The surface covered by the binder was largely helical, with hydrophobic side chains set among polar and charged ones and short stretches of loop at its margins. It belonged to a MarR-family DNA-binding transcriptional regulator from Bacteroidota, with this sequence: MSKEIEFHFKSPTDSPGYLLGQVTMLWQRKLKKVLDPLDLTHTQFVLLASLGWLSKTNDNVTQVDIAKQSNADRMMVSKVLRTLEDKDFITRQEHETDTRAKTIKLTNKGEKILQKALVAVENADLDFFSFLDSKLASFNKYLVQLIDKNQD

The starting design was a 73-residue minibinder that met the target with two helices: EKKLTKAEREAERALAERQHRNAQLGFEDKYKDYLADGGDPNDEEAVAEIRAMLDYQTIMFYWHLAWIEEQAQ

Every structure and every judgement of binding given here came from computation rather than experiment.

Along the binder's first helix, Gln19, Asn22 and Ala23 lay over target Tyr18, Gln22, Met25 and Leu26. Further on, Asp29 and Asp33 formed salt bridges with target Arg29 and Lys32, respectively, and Asp37 reached target Thr41 and Gln44. From the second helix, Met53, Tyr56, Gln57 and Met60 covered the region around target Tyr18 and Met25, while Trp63, His64 and Trp67 met the target's N-terminal segment. Each candidate was made from the best design so far, termed the parent sequence.

The L25Y+G26A candidate was predicted to perform on par with the parent sequence. Binder Tyr25 rested against target Arg29 as the leucine had, and Ala26 reached target Met25, whereas the glycine had only grazed Arg29. The added contact brought no evident net benefit, and the pair was not kept.

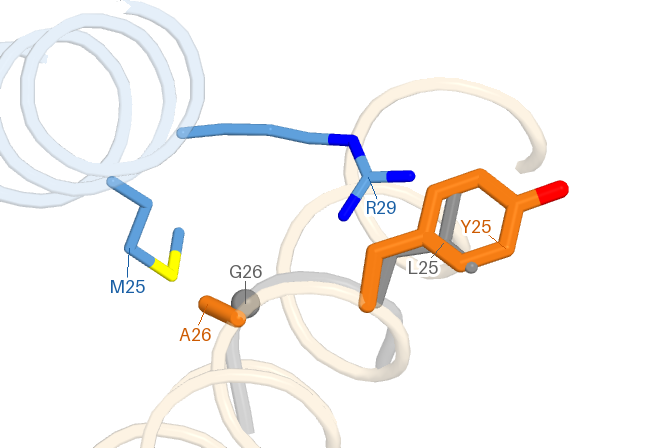
L25Y+G26A beside target Met25 and Arg29, with old side chains in gray, new ones in orange and target residues in blue. Throughout, dashed lines are the polar contacts of just the one model drawn; some don't hold up in repeat predictions, and the text doesn't count them.

D37S+M60L left the binder's modelled hold on the target far looser. In the parent sequence, Asp37 hydrogen-bonded to target Thr41 and Gln44 and lay against Val80, while Met60 covered target Pro12 and Tyr18. The candidate could not be placed reliably and was discarded. Serine may have been too short to make those bonds, but the leucine could also have contributed.

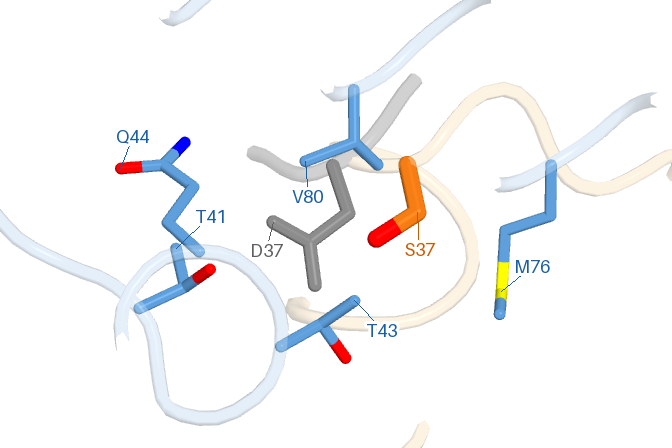
D37S with target Thr41, Thr43, Gln44, Met76 and Val80.

According to the prediction, D37A+M53R bound far worse than the parent sequence, which was retained. Alanine could not supply the side-chain hydrogen bonds of binder Asp37, and arginine introduced a charge where Met53 had fitted against target Gly21 and Met25. Either change might explain why no dependable complex emerged.

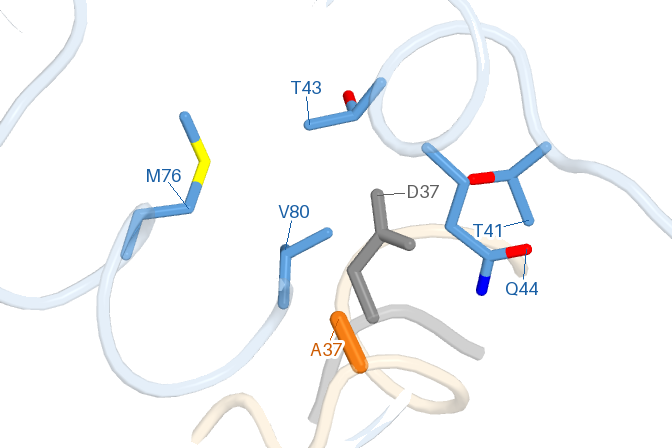
D37A near target Thr41, Gln44 and Val80.

K32G+Y56F was expected to leave binding much as it was, and was not adopted. Glycine removed the marginal contact between binder Lys32 and the target's own Lys32. Phe56 only brushed target Gly17 and Tyr18, where the tyrosine had leaned on Tyr18. A new hydrogen bond from binder Asp33 to the backbone of target His42 may have offset the lighter packing.

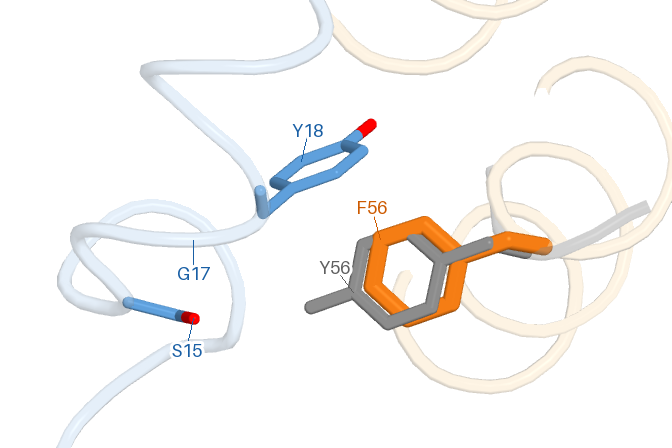
Y56F with target Ser15, Gly17 and Tyr18.

The computed binding call for Y62S was no appreciable change, so the parent sequence stood. Neither tyrosine nor serine at this binder position made lasting contact with the target, which probably explains why so large a change in size was tolerated.

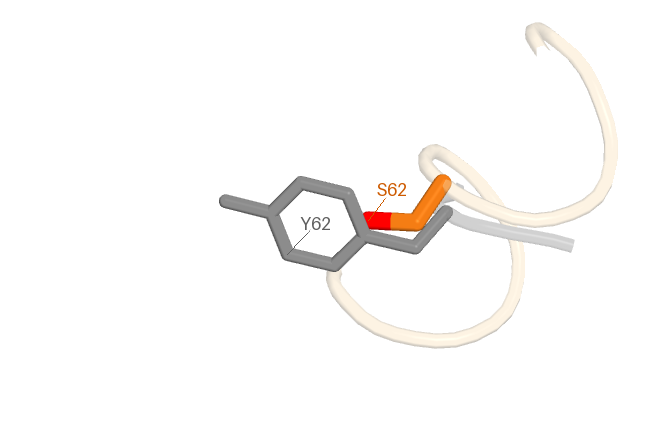
Y62S, with no target residue close enough to be drawn.

Relative to the parent sequence, G26A+K32E strengthened the predicted association. Binder Ala26 lay against target Met25 and Arg29, where glycine had offered almost nothing, and alanine also generally favors a helix. Binder Glu32 replaced a glancing encounter between lysines with a salt bridge to target Lys32, although it approached the like charge of target Asp36. Both changes were plausible contributors, but neither was tested alone. They were carried forward together in the new parent sequence.

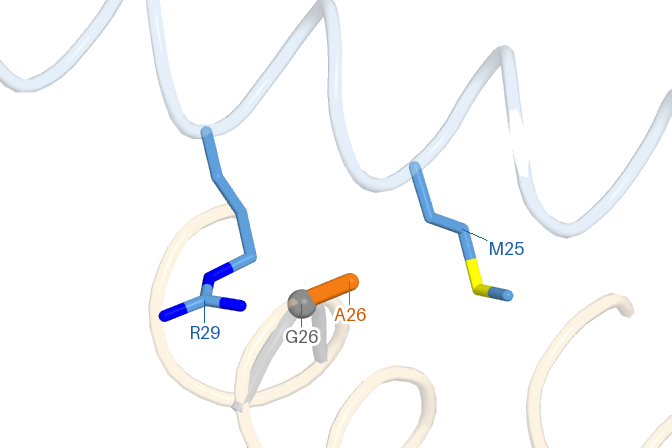
G26A with target Met25 and Arg29.

Against the target, the L15F candidate was predicted to perform about as well as this parent sequence. Binder Phe15 settled on target Thr13, which leucine had scarcely reached, and binder Asn22 and His64 gained hydrogen bonds to target Arg29 and Tyr18, respectively. However, binder Gln19 lost its contacts with Tyr18 and its backbone hydrogen bond to target Gln22. Gains and losses appeared to cancel, and Leu15 stayed.

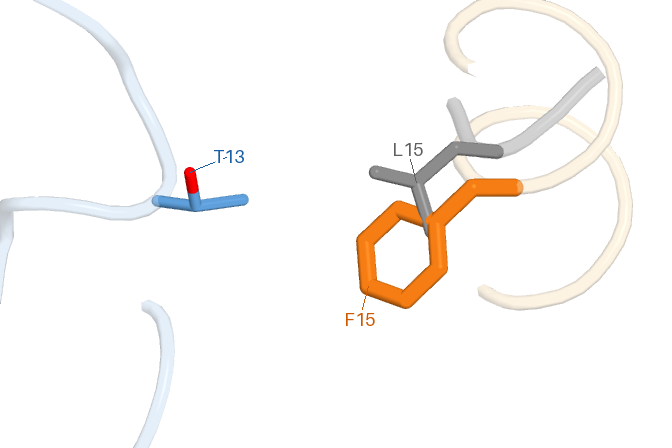
L15F beside target Thr13.

With A26M+D37Y, the computed hold on the target became far looser, and the pair was rejected. Methionine needed more room than binder Ala26 had occupied beside target Met25 and Arg29, and tyrosine put a bulky ring where Asp37 had bonded to target Thr41 and Gln44. Crowding at either site was conceivable, but the modelled arrangement was too uncertain to show it.

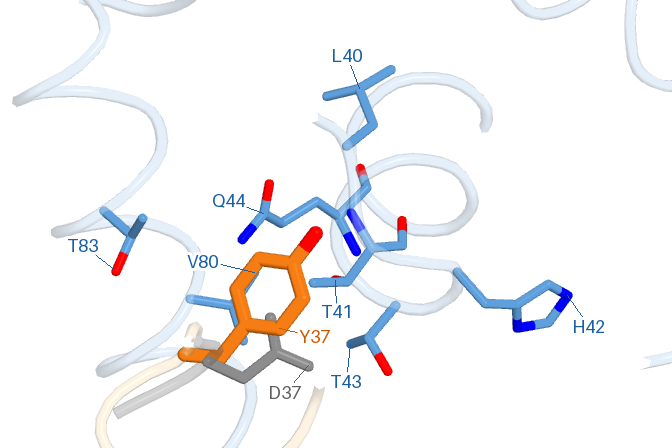
D37Y laid onto the earlier design's pose, among target residues including Thr41, Gln44 and Val80.

The prediction had A36V+D37H binding far worse than the parent sequence, and it too was dropped. Binder Ala36 had only skimmed target Thr41, Gln44 and Thr83, next to the hydrogen bonds made by Asp37. No trustworthy placement was found. The branched valine may have fitted poorly, or histidine may have failed to stand in for the carboxylate.

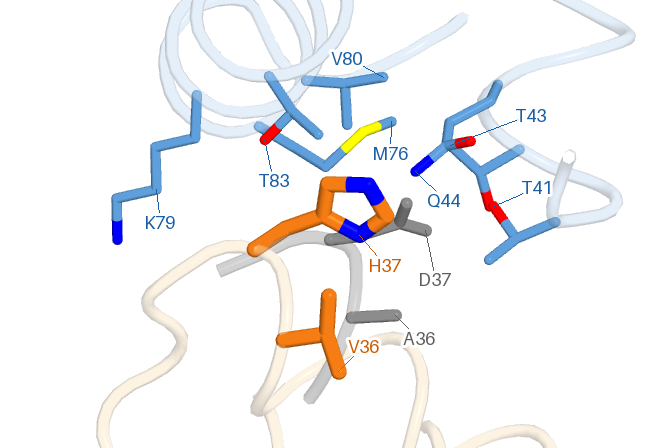
A36V+D37H near target Thr41, Gln44, Val80 and Thr83.

A23P+D37I was expected to weaken binding severely and was not kept. Proline risked distorting the first helix where binder Ala23 met target Met25, while isoleucine offered no polar group to target Thr41 and Gln44. The complex was too poorly defined to separate these effects.

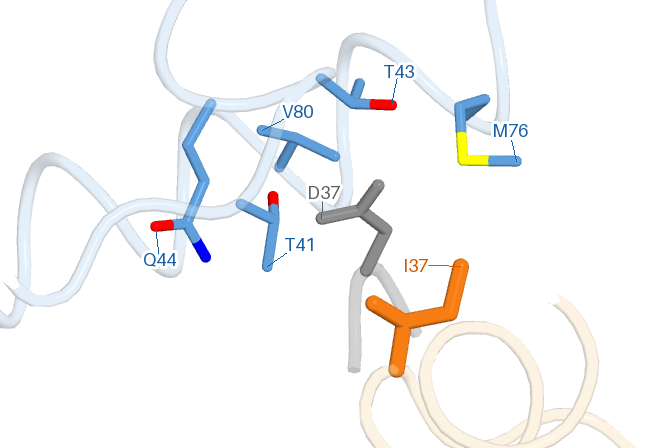
D37I with target Thr41, Gln44, Met76 and Val80.

For D33R, the computed binding call was a large loss. Binder Asp33 had paired with target Lys32 and rested on Thr41, despite the nearby negative charge of target Asp36. Arginine might have suited that acidic neighbor, yet the candidate found no convincing position on the target. This single substitution suggested that the salt bridge, or the compact size of aspartate, mattered more, and Asp33 was retained.

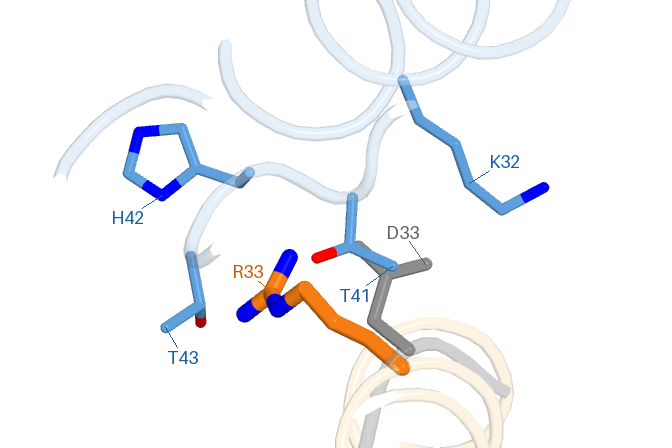
D33R with target Lys32, Thr41, His42 and Thr43.

Compared with the parent sequence, Q57Y strengthened the modelled association. Binder Gln57 had contacted target Tyr18 and Met25 and hydrogen-bonded to Gln22. Tyr57 spread across target Tyr18, Gly21, Gln22 and Met25, and hydrogen-bonded to the backbone of Tyr18 and Gln22. A glycine leaves a hollow on a helix surface, and the ring probably filled it better. Elsewhere, binder Asn22 gained a hydrogen bond to target Gln22, while binder Ala26 and Tyr56 lost their packing against target Arg29 and Tyr18, respectively. This candidate became the parent sequence.

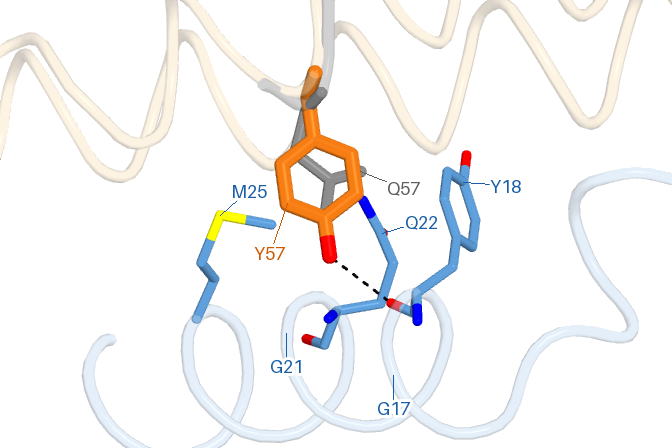
Q57Y with target Gly17, Tyr18, Gly21, Gln22 and Met25.

The A23I+D37T candidate performed far worse than the parent sequence in the prediction and was set aside. Isoleucine added bulk where binder Ala23 met target Met25. Threonine, although polar, lacked the charge and reach that Asp37 had presented to target Thr41 and Gln44. Both new residues are also β-branched and less suited to a helix than alanine, but without a reliable structure the cause remained open.

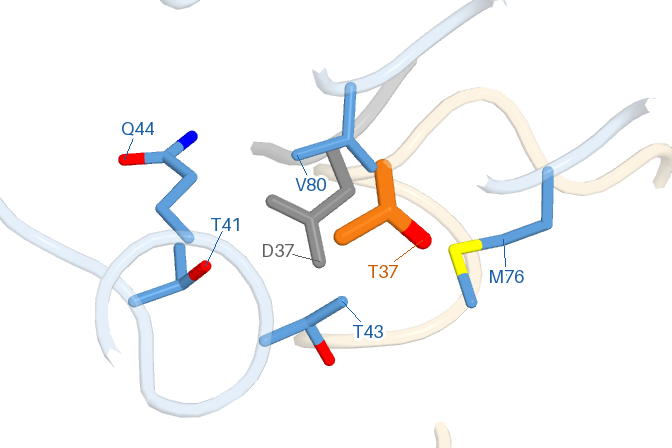
D37T near target Thr41, Gln44 and Val80.

Q19S left the predicted hold on the target essentially as it was. Like glutamine, binder Ser19 hydrogen-bonded to target Tyr18, lay against Tyr18 and Gln22, and bonded to Gln22 through its backbone. Binder Leu15 also came to rest on target Thr13. A small polar residue thus seemed sufficient, but it offered no advantage and was not adopted.

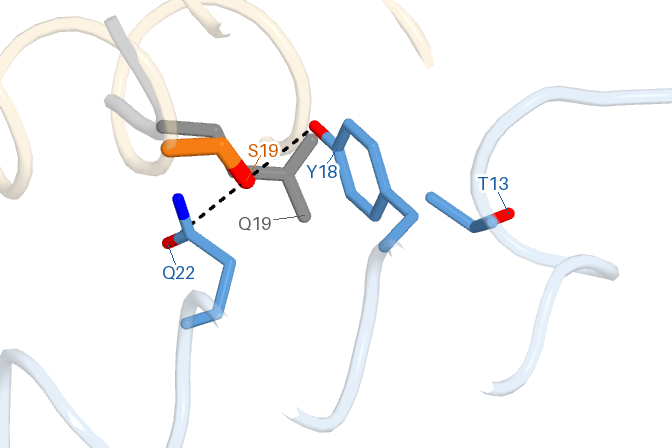
Q19S with target Thr13, Tyr18 and Gln22.

According to the prediction, Q19H bound better than the parent sequence, which it replaced. Binder His19 made the same kinds of contact with target Tyr18 and Gln22 as glutamine had, so the contacts alone did not explain the gain. A rigid polar ring may have fitted more closely against the tyrosine while preserving the hydrogen bond.

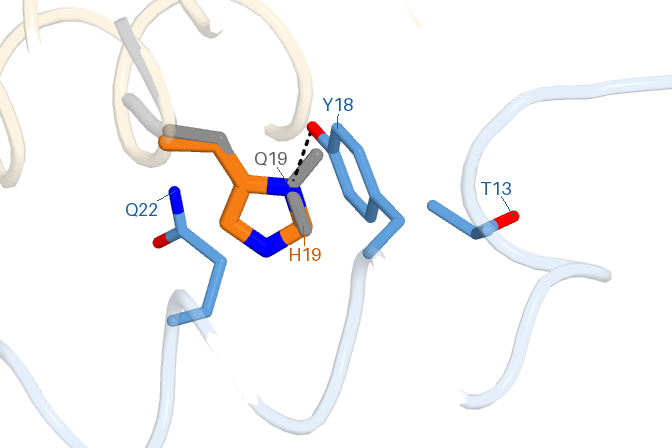
Q19H beside target Thr13, Tyr18 and Gln22.

H19L was expected to weaken binding, and His19 was kept. Binder Leu19 preserved the packing against target Tyr18 and Gln22 and the backbone hydrogen bond, but lost the hydrogen bond to Tyr18. Since glutamine, serine and histidine had all made that bond, its absence was a likely cause.

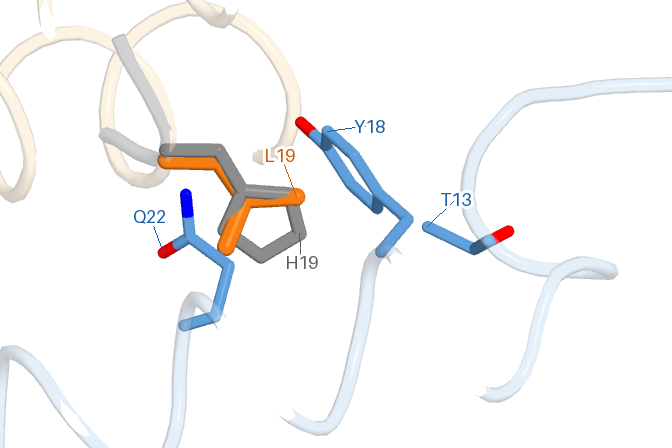
H19L near target Thr13, Tyr18 and Gln22.

The best design overall carried Q19H+G26A+K32E+Q57Y. It was predicted to bind far better than the starting design, with a confidently modelled interface, and had this sequence: EKKLTKAEREAERALAERHHRNAQLAFEDKYEDYLADGGDPNDEEAVAEIRAMLDYYTIMFYWHLAWIEEQAQ

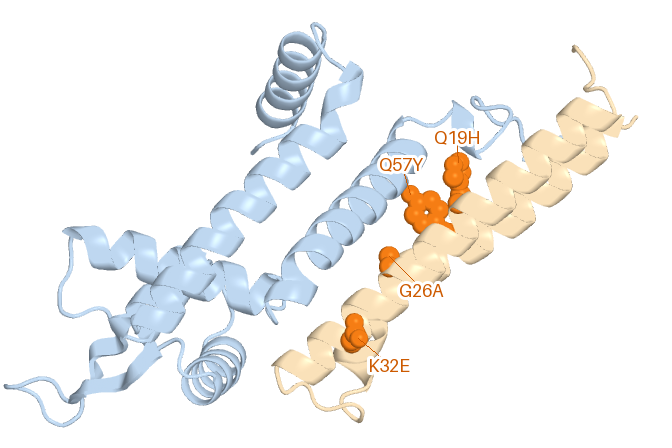
The whole final complex, with the target in pale blue, the binder in pale orange and side chains that differ from the start as orange spheres.

Taken together, the predictions favored a binder that covered target Tyr18, Gly21, Gln22 and Met25 with rings able both to pack and to hydrogen-bond, namely histidine at binder position 19 and tyrosine at 57. Around them, the best design placed small alanines at 23 and 26 and methionines at 53 and 60, with His64 and Trp67 extending along the target's N-terminal segment. At the polar end of the site, the favored side chains were acidic, with binder Glu32 and Asp33 facing target Lys32, and binder Asp37 facing target Thr41 and Gln44.

The substitutions tried at binder positions 15, 25, 56 and 62 brought no predicted benefit. The predictions argued against a purely hydrophobic residue at 19, against charge reversal at 33 and against replacing Asp37. Every candidate lacking that aspartate fared far worse, although each also carried a second substitution, so its importance remained an inference.